# Designing a minibinder for a bacterial iron-only hydrogenase system regulator

This site on the iron-only hydrogenase system regulator consists largely of β-strands, where leucine, isoleucine and methionine side chains lie among charged residues and exposed backbone. A binder must cover the nonpolar surface without leaving polar groups stripped of both water and partners. Every structure and binding outcome here was computed, and none was measured.

Target sequence: MVMQNGSVIMAISQESRVETAVKVQDVLTKYGCYIRVRLGLHDAAVDHCSGSGLILLQLCGNMPLSDFERDLQMIPSVKIKYMKLDF

Starting minibinder sequence: DSETLQEALESMQELMEDIIEKAKNKEAEVEVEKGEDSLTADIKESDNYSLKMSAYIADNNAIFEIISLNKDGEIIEKMTATFSSDDEENQ

Backbone model:
């Protein structure tokens, strides 16, 4: 029997684009009530293309993950990887 | 810069502490080692499942790793997240 008390740990990688960071943020806002921990680092004053985006999330186990993943994957140049935990 | 790396490490450690708390609530066997710039946790929930997590600083990166293992010690799944803080110098 599977109990819905676990979590999902997700990493979101953005290759190079400030525009993609905004689109990712819009998706995160839509699902905000399911996000327990969020780490996102972006250089606010980057003058050249060396800035990269990494977002690390802890999501509630009842997160509608298929919909969330679909919304993120519609954003070009975004990569995601996640791992489901029993706790 | 180094303050940004420390903030990333602290957030990764906060994530790990939450996972550790949930594992203890399920009465999993948990061993934790904490250093100044590192946190490692070994969690054994059952005969068939164990989890290793670590968050640490290496070579100007904050690194978070999660590995799940079967009873034979074989890796079932691995996730690594790396955050880099670039400086003005060449990399």
């Amino acid at each position: 029997m599977v109990m819905q008390n676990g979590s999902v740990i997700m990493a979101i990688s953005q290759e190079s684009r400030v525009e993609t960071a905004v689109k990712v943020q819009d998706v995160l806002t839509k699902y905000g009530c399911y996000i327990r921990v969020r780490l996102g680092l972006h250089d606010a004053a980057v003058d050249h293309c060396s800035g990269s985006g990494l977002i690390l999330l802890q999501l509630c186990g009842n997160m509608p993950l298929s919909d969330f993943e679909r919304d993120l994957q519609m954003i070009p140049s975004v990569k995601i990887k996640y791992m489901k935990l029993d706790f | 810069d180094s303050e940004t790396l420390q903030e990333a490490l602290e957030s990764m450690q906060e994530l790990m502490e939450d996972i550790i708390e949930k594992a203890k609530n399920k009465e999993a066997e948990v061993e934790v080692e904490k250093g100044e710039d590192s946190l490692t946790a070994d969690i054994k929930e059952s005969d068939n499942y164990s989890l290793k997590m670590s968050a640490y600083i290496a070579d100007n990166n904050a690194i978070f790793e999660i590995i799940s293992l079967n009873k034979d010690g074989e890796i079932i799944e691995k996730m690594t997240a790396t955050f880099s803080s670039d400086d003005e110098e060449n990399q």

In the starting model, the binder's first helix lay against target Leu39, Val37, Leu56 and Ile9, while its strands met target Leu41, Leu54 and Lys81 through Met83. Helix and strands both touched target Leu85 and Phe87. Each variant was built on and compared with the baseline, the best design up to that point. Mutations always refer to binder residues.

## 1. Lys22Glu

Lys22, in the first helix, rested on target Phe87, close to the like charge of target Arg36. Predicted affinity was maintained after Lys22Glu, and the baseline stood. The glutamate formed a salt bridge with target Arg36 and a hydrogen bond to target Gln58. However, it left Phe87, and binder Asp18 lost its own bond to Gln58, so gains and losses may have cancelled.

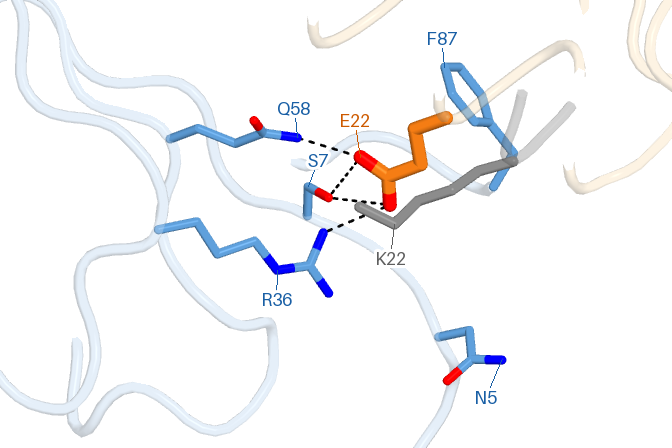
Lys22Glu near target Arg36, Gln58 and Phe87, with the old side chain gray, the new one orange and target residues blue. Each close-up shows one of several predicted models, with close polar atoms joined by dashes; the text goes by what most predictions agree on, which may be fewer bonds.

## 2. Ala8Leu/Ala23Gln/Glu45Leu

In the first helix, Ala8 grazed target Leu39 and Leu41, and Ala23 touched target Phe87. Glu45, on strand 2, also met Phe87, near target Asp86. The variant was predicted to be less able to bind and was dropped. Its placement was too uncertain to read contacts from. Larger side chains at the two alanine sites may have crowded the interface, but no single mutation could be blamed.

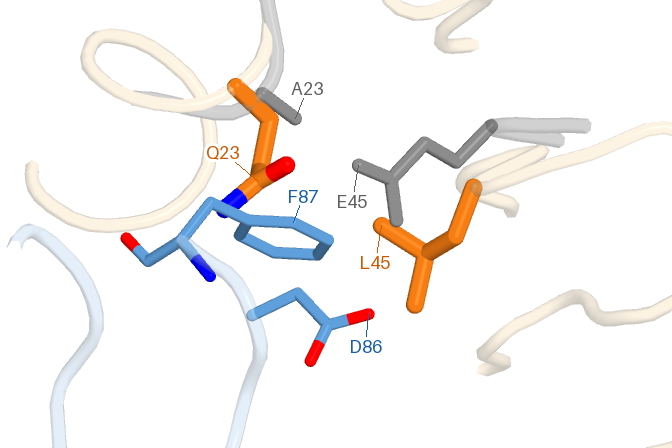
Glu45Leu and Ala23Gln near target Asp86 and Phe87, with the variant overlaid on the baseline pose.

## 3. Ser68Lys/Glu89Phe

Ser68, on strand 4, only brushed target Met83, and Glu89, in the C-terminal tail, had no lasting partner. The change helped predicted binding and became the baseline. Lys68 lay along target Met83 and hydrogen-bonded to the backbone of target Lys84, while Phe89 found no stable contact. Lysine's long, polar-tipped chain offers a plausible explanation, though it was not tested alone.

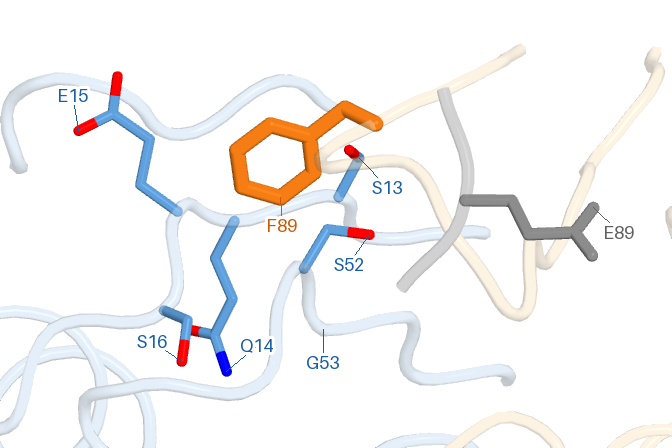
Glu89Phe near target Ser13 through Ser16, Ser52 and Gly53, with the earlier binder overlaid on the new pose.

## 4. Ser50Ala

Ser50, on strand 3, made no consistent contact with the target. Following Ser50Ala, the modelled complex was about equally stable, and serine was retained. Alanine did not engage the target either, so the hydroxyl probably mattered little, despite some reshuffling of contacts elsewhere.

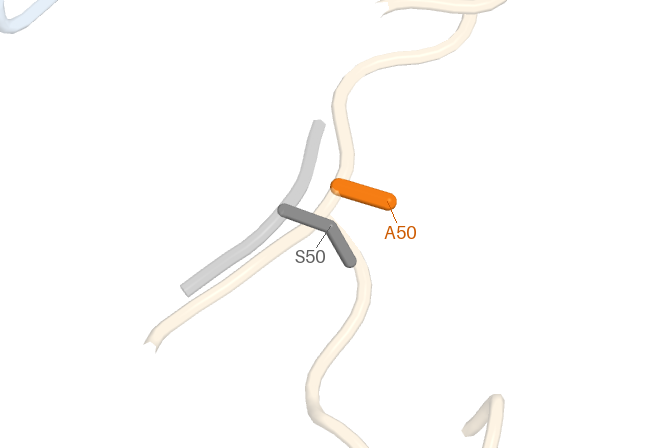
Ser50Ala, with no target residue close enough to be drawn.

## 5. Leu15Ala

Leu15 projected from the first helix onto target Ile9, Leu39 and Leu56. Leu15Ala appeared detrimental to predicted binding and was rejected. Alanine kept only a glancing contact with Leu39. The pose shifted, and binder Met79 and Phe83 lost target Tyr82 and Leu54, respectively. Leucine's bulk probably both covered this nonpolar patch and helped seat the binder.

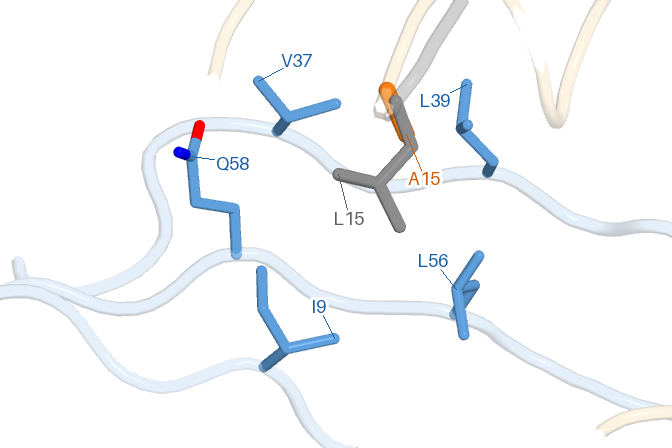
Leu15Ala among target Ile9, Val37, Leu39, Leu56 and Gln58.

## 6. Glu77Met/Glu88Arg

Glu77, on strand 5, leaned on target Met83, while Glu88 in the tail had no regular partner. According to the prediction, the pair made the binder worse at holding the target, and neither was kept. Met77 still touched target Met83, and Arg88 remained unengaged. The contacts did not explain the decline.

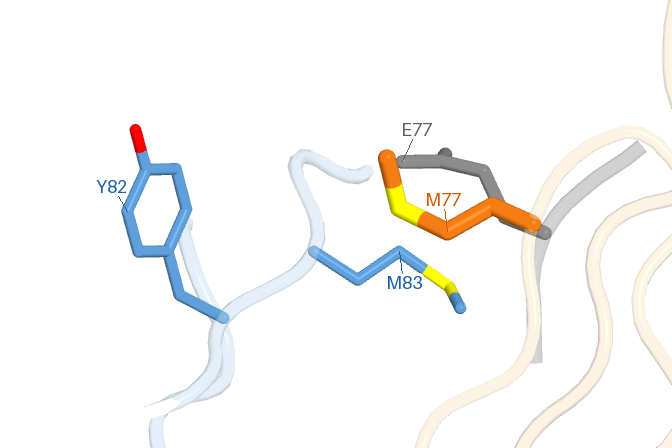
Glu77Met beside target Tyr82 and Met83.

## 7. Glu45Val/Glu77Asp/Phe89Trp

Glu45 touched target Phe87 near the like-charged target Asp86, Glu77 met target Met83, and Phe89 had no settled contact. Computed affinity was maintained, leaving the baseline unchanged. Val45 and Asp77 kept their nonpolar partners, and Trp89 skimmed target His48. Any relief from removing the charge near Asp86 may have been offset as binder Ile43 lost touch with Phe87.

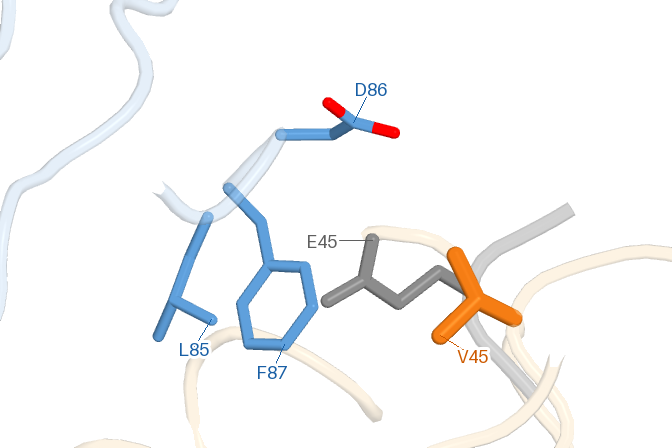
Glu45Val beside target Leu85, Asp86 and Phe87.

## 8. Ala28Leu

Ala28, in the loop after the first helix, made no sustained target contact. The variant was predicted to be better able to bind and became the baseline. Leu28 reached target Phe87, joining the binder side chains already around that ring. Binder Lys22 and Glu45 also gained hydrogen bonds to the backbone of target Phe87 and Asp86, respectively. Fuller burial of the ring probably steadied the target's C-terminus.

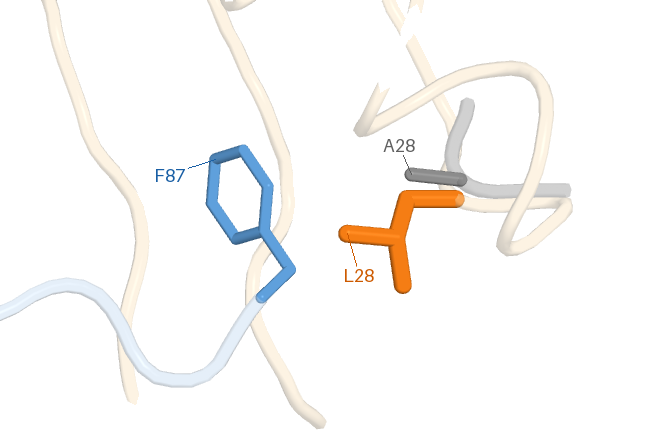
Ala28Leu beside target Phe87.

## 9. Glu77Asp

Glu77 still lay against target Met83. Shortening it to aspartate, this time alone, was neutral for predicted binding, and glutamate stayed. Asp77 preserved both the contact and the charge, suggesting that the exact length of the acid mattered little.

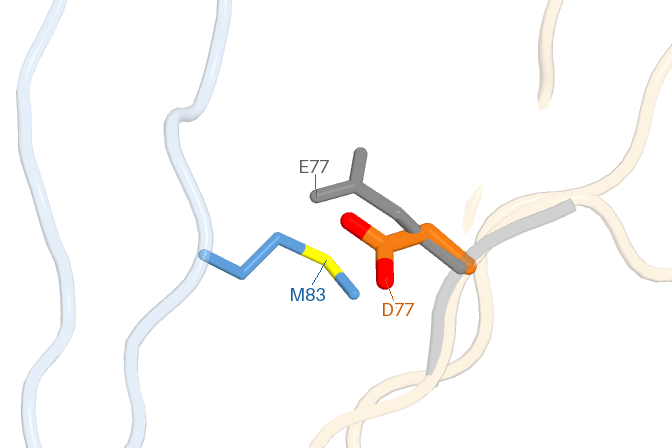
Glu77Asp beside target Met83.

## 10. Thr4Ile/Ile66Leu

Thr4, early in the first helix, had no persistent partner, while Ile66 on strand 4 touched target Ile9 and Met83. The complex was predicted to be more stable, and both mutations were carried forward. Ile4 reached target Asp43, Leu66 kept the same partners, and binder Phe64 gained contact with target Ile9. Either the added contact at the edge or a better fit from leucine's different branching could have been responsible.

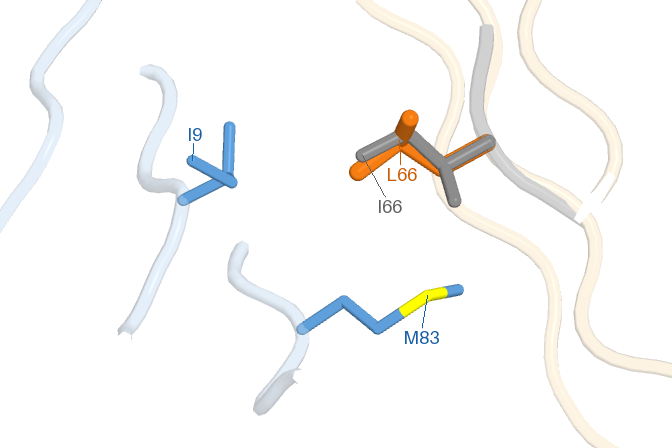
Ile66Leu with target Ile9 and Met83.

## 11. Glu14Gln/Lys26Pro/Phe64Leu

In the first helix, Glu14 was unengaged and Lys26 lightly touched target Gln4, Asn5 and Phe87. Phe64, on strand 4, rested on target Ile9. The combination appeared detrimental in the model and was discarded. Gln14 and Pro26 had no steady partners, and Leu64 met target Leu56 instead of Ile9. Binder Lys22 lost its hold on target Phe87. Proline, which lacks a backbone NH, may have disturbed the helix end, although its effect was not isolated.

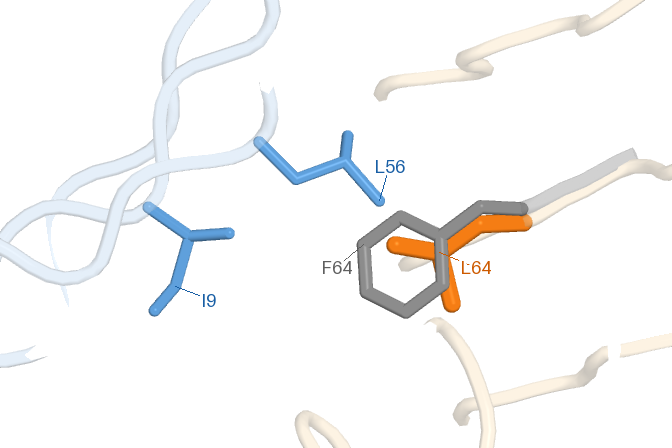
Phe64Leu near target Ile9 and Leu56.

## 12. Glu45Leu/Leu51Gly

Glu45 touched target Asp86 and Phe87 and hydrogen-bonded to the Asp86 backbone. Leu51, on strand 3, covered target Leu85 and Phe87. The prediction made this variant worse at holding the target, so it was set aside. Leu45 kept only Phe87, Gly51 touched nothing consistently, and binder Ile43 and Lys68 lost contacts too. Glycine probably left a cavity and loosened the strand, but Glu45Leu, also present in variant 2, may have contributed.

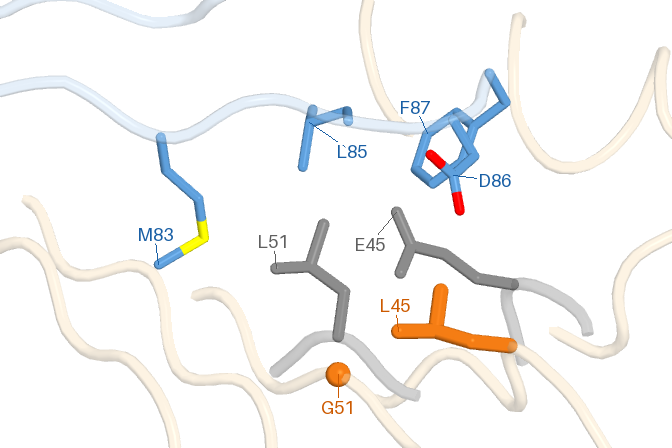
Glu45Leu and Leu51Gly near target Met83, Leu85, Asp86 and Phe87.

## 13. Ile4Leu/Ala23Val/Ala81Ile

Ile4 touched target Asp43, Ala23 touched target Phe87, and Ala81, on strand 5, touched target Leu54. Predicted affinity decreased, and the baseline was kept. Leu4 and Val23 retained those partners, while Ile81 added target Ala11 and Lys81. However, binder Lys22 and Glu45 lost their hydrogen bonds to the target's C-terminal backbone. Valine, bulkier than alanine and less suited to a helix, may have disturbed the fit around Phe87, or isoleucine may have been too large.

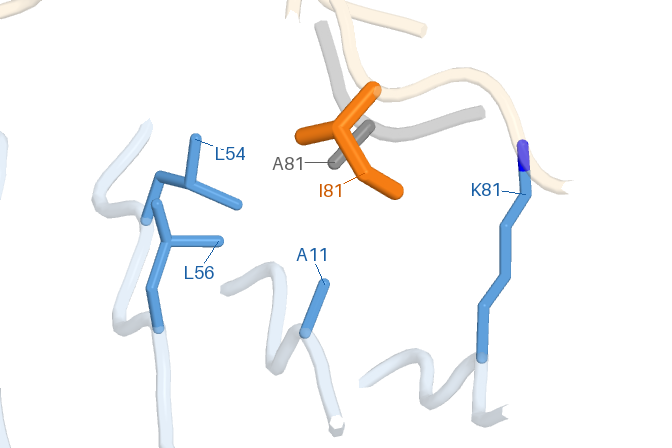
Ala81Ile among target Ala11, Leu54, Leu56 and Lys81.

## 14. Asp18Gln/Ala81Val/Glu88Leu

Asp18, in the first helix, made only faint contact with target Val37 and Gln58. Ala81 met target Leu54, and Glu88 was unengaged. The variant was expected to be better able to bind and became the baseline. Gln18 settled against target Val37, Val81 spanned target Ala11 and Leu54, and Leu88 reached target Asp43. Modest added bulk and the removal of acids near the interface could both have helped, and their shares could not be separated.

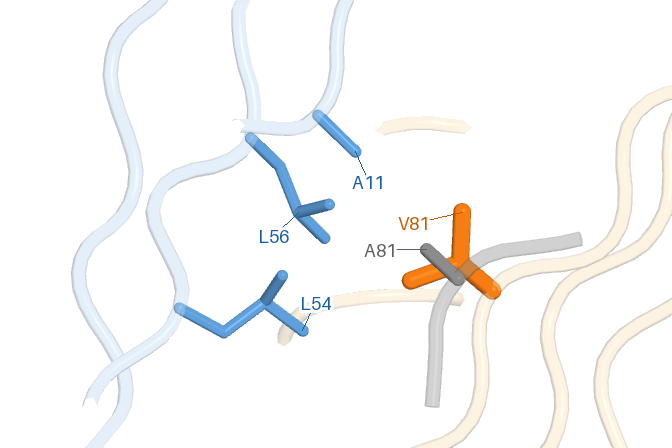
Ala81Val among target Ala11, Leu54 and Leu56.

## 15. Lys22Glu/Asp47Lys

Lys22 now lay on target Phe87 and hydrogen-bonded to the backbone of target Gly6 and Phe87. Asp47, in a loop, had no lasting contact. The change hurt predicted binding and was not adopted. Glu22 again paired with target Arg36 and Gln58, while Lys47 stayed unengaged. Lysine at position 22 had more to lose than in variant 1, which may explain the different result, though Asp47Lys could also have mattered.

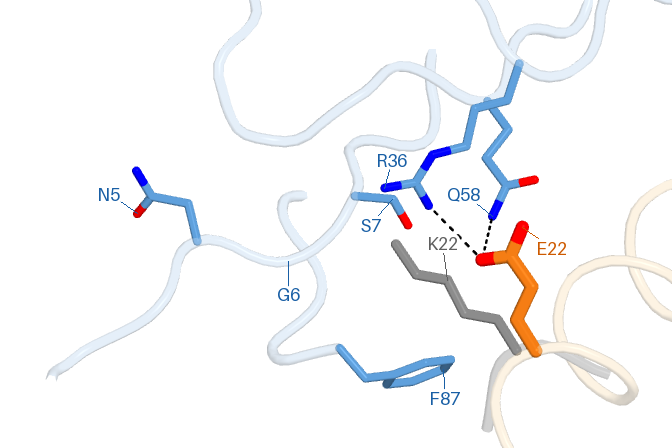
Lys22Glu near target Asn5, Gly6, Ser7, Arg36, Gln58 and Phe87.

## 16. Glu14Val/Phe64Tyr/Met79Asp

Glu14 touched target Leu39, and Phe64 grazed target Ile9. Met79, on strand 5, stretched across target Met10, Ala11, Lys81, Tyr82 and Met83. The modelled complex was far less stable, and the variant was rejected. Val14 and Tyr64 made the same contacts as their predecessors, but Asp79 kept only Met83. Putting a short, charged side chain in place of a broad nonpolar contact was the likeliest cause, although it was not tested alone.

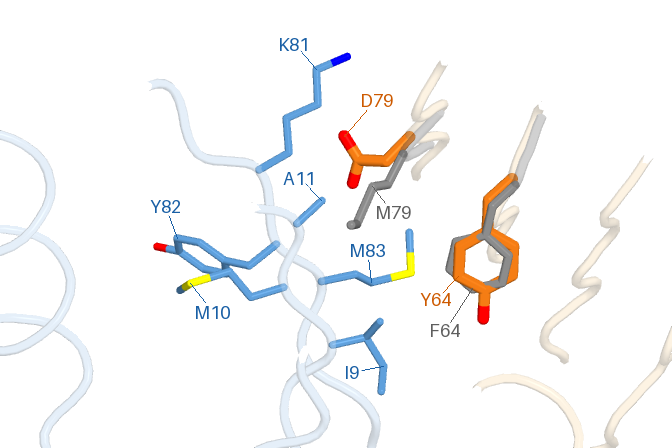
Met79Asp and Phe64Tyr near target Ile9, Met10, Ala11, Lys81, Tyr82 and Met83.

## 17. Lys26Arg

Lys26, toward the end of the first helix, touched and hydrogen-bonded to target Asn5. Lys26Arg appeared inconsequential for predicted binding, and lysine remained. Arginine bonded to the backbone of the same asparagine, suggesting that either long, basic donor could serve.

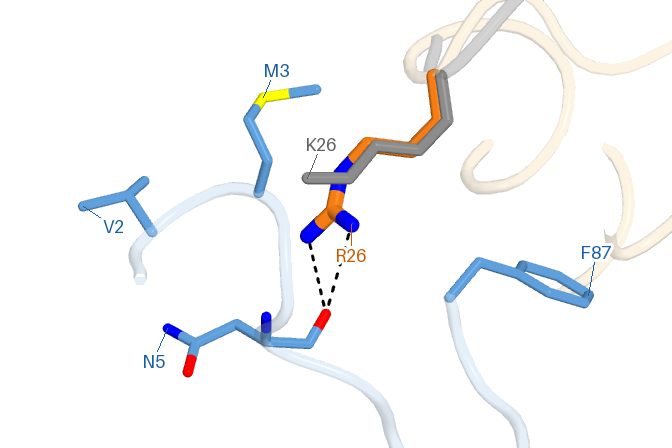
Lys26Arg near target Val2, Met3, Asn5 and Phe87.

## 18. Ile19Ala/Lys78Thr/Phe83Met

Ile19, in the first helix, bridged target Ile9 and Phe87. On strand 5, Lys78 brushed target Met83, and Phe83 covered target Leu41, His42 and Leu54. The binder was predicted to be worse at holding the target, so the mutations were dropped. Ala19 only skimmed target Gln58 and Phe87, the new methionine kept just Leu41, and Thr78 changed little. Thinner coverage of two nonpolar patches probably outweighed the contacts that binder Leu15 gained.

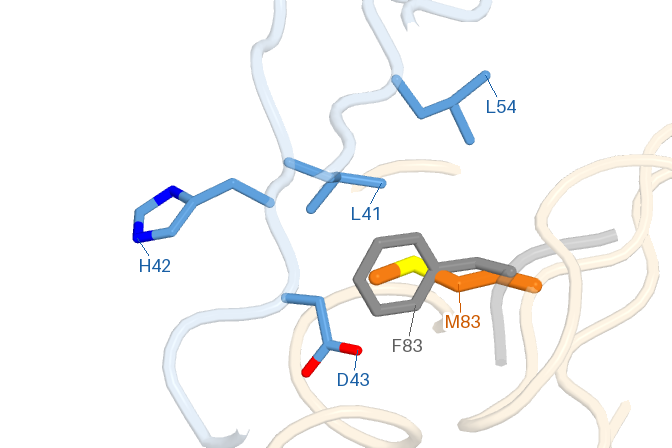
Phe83Met near target Leu41, His42, Asp43 and Leu54.

## 19. Ser54Lys/Met79Leu

Ser54, on strand 3, had no regular target contact, while Met79 spanned target Met10, Ala11 and Lys81 through Met83. Predicted affinity was maintained, and the baseline stood. Lys54 remained unengaged, and Leu79 gave up Met10 and Ala11 but kept the rest. Set against variant 16, this suggested that nonpolar character mattered more at position 79 than methionine's full reach.

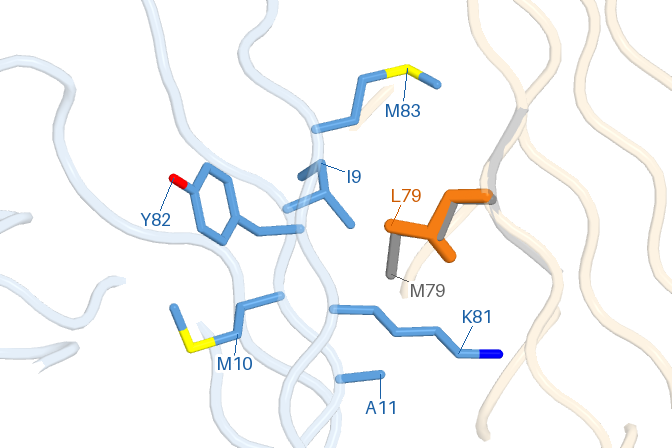
Met79Leu among target Ile9, Met10, Ala11, Lys81, Tyr82 and Met83.

## The resulting design

The best design was variant 14, which carried Thr4Ile, Asp18Gln, Ala28Leu, Ile66Leu, Ser68Lys, Ala81Val, Glu88Leu and Glu89Phe. It was predicted to bind far better than the starting design, with a confidently modelled interface.

Final sequence: DSEILQEALESMQELMEQIIEKAKNKELEVEVEKGEDSLTADIKESDNYSLKMSAYIADNNAIFELIKLNKDGEIIEKMTVTFSSDDLFNQ

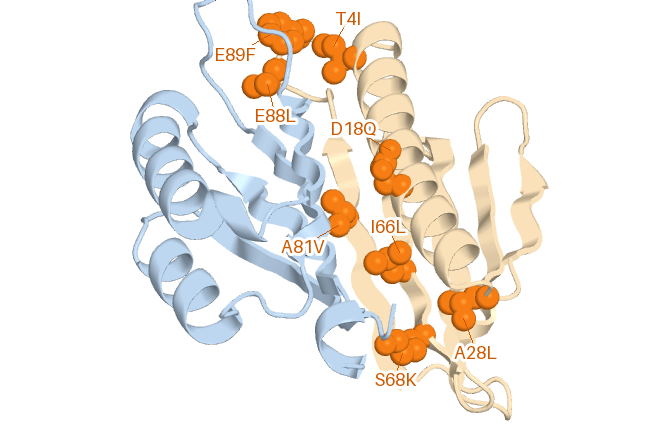
The final complex, with the target pale blue, the binder pale orange and side chains that differ from the start shown as orange spheres.

## What the predictions favored at this site

The predictions favored enclosing target Phe87 with nonpolar side chains, here binder Ile19, Ala23, Leu28, Ile43 and Leu51. Leu28 was the only gain traced to a single mutation. Both variants that enlarged Ala23 fared worse, though each carried other changes.

Along the target's strands, the models favored leucine at binder position 15, against target Leu56, and methionine or leucine at position 79, against target Lys81 through Met83. The best design also had Leu66 over target Ile9 and Met83, Val81 over target Ala11 and Leu54, and Phe83 over target Leu41, His42 and Leu54.

At the rim, the favored arrangement used long polar side chains to reach the target's backbone: binder Lys22 to Gly6 and Phe87, Glu45 to Asp86, and Lys68 to Lys84. Lysine or arginine at position 26 could engage target Asn5. Pairing binder position 22 with target Arg36 brought no predicted gain.

The predictions argued most directly against shrinking binder Leu15. Evidence from combined mutations also cautioned against trimming Ile19, Leu51 or Phe83, placing proline at position 26 and, above all, putting an acid at position 79.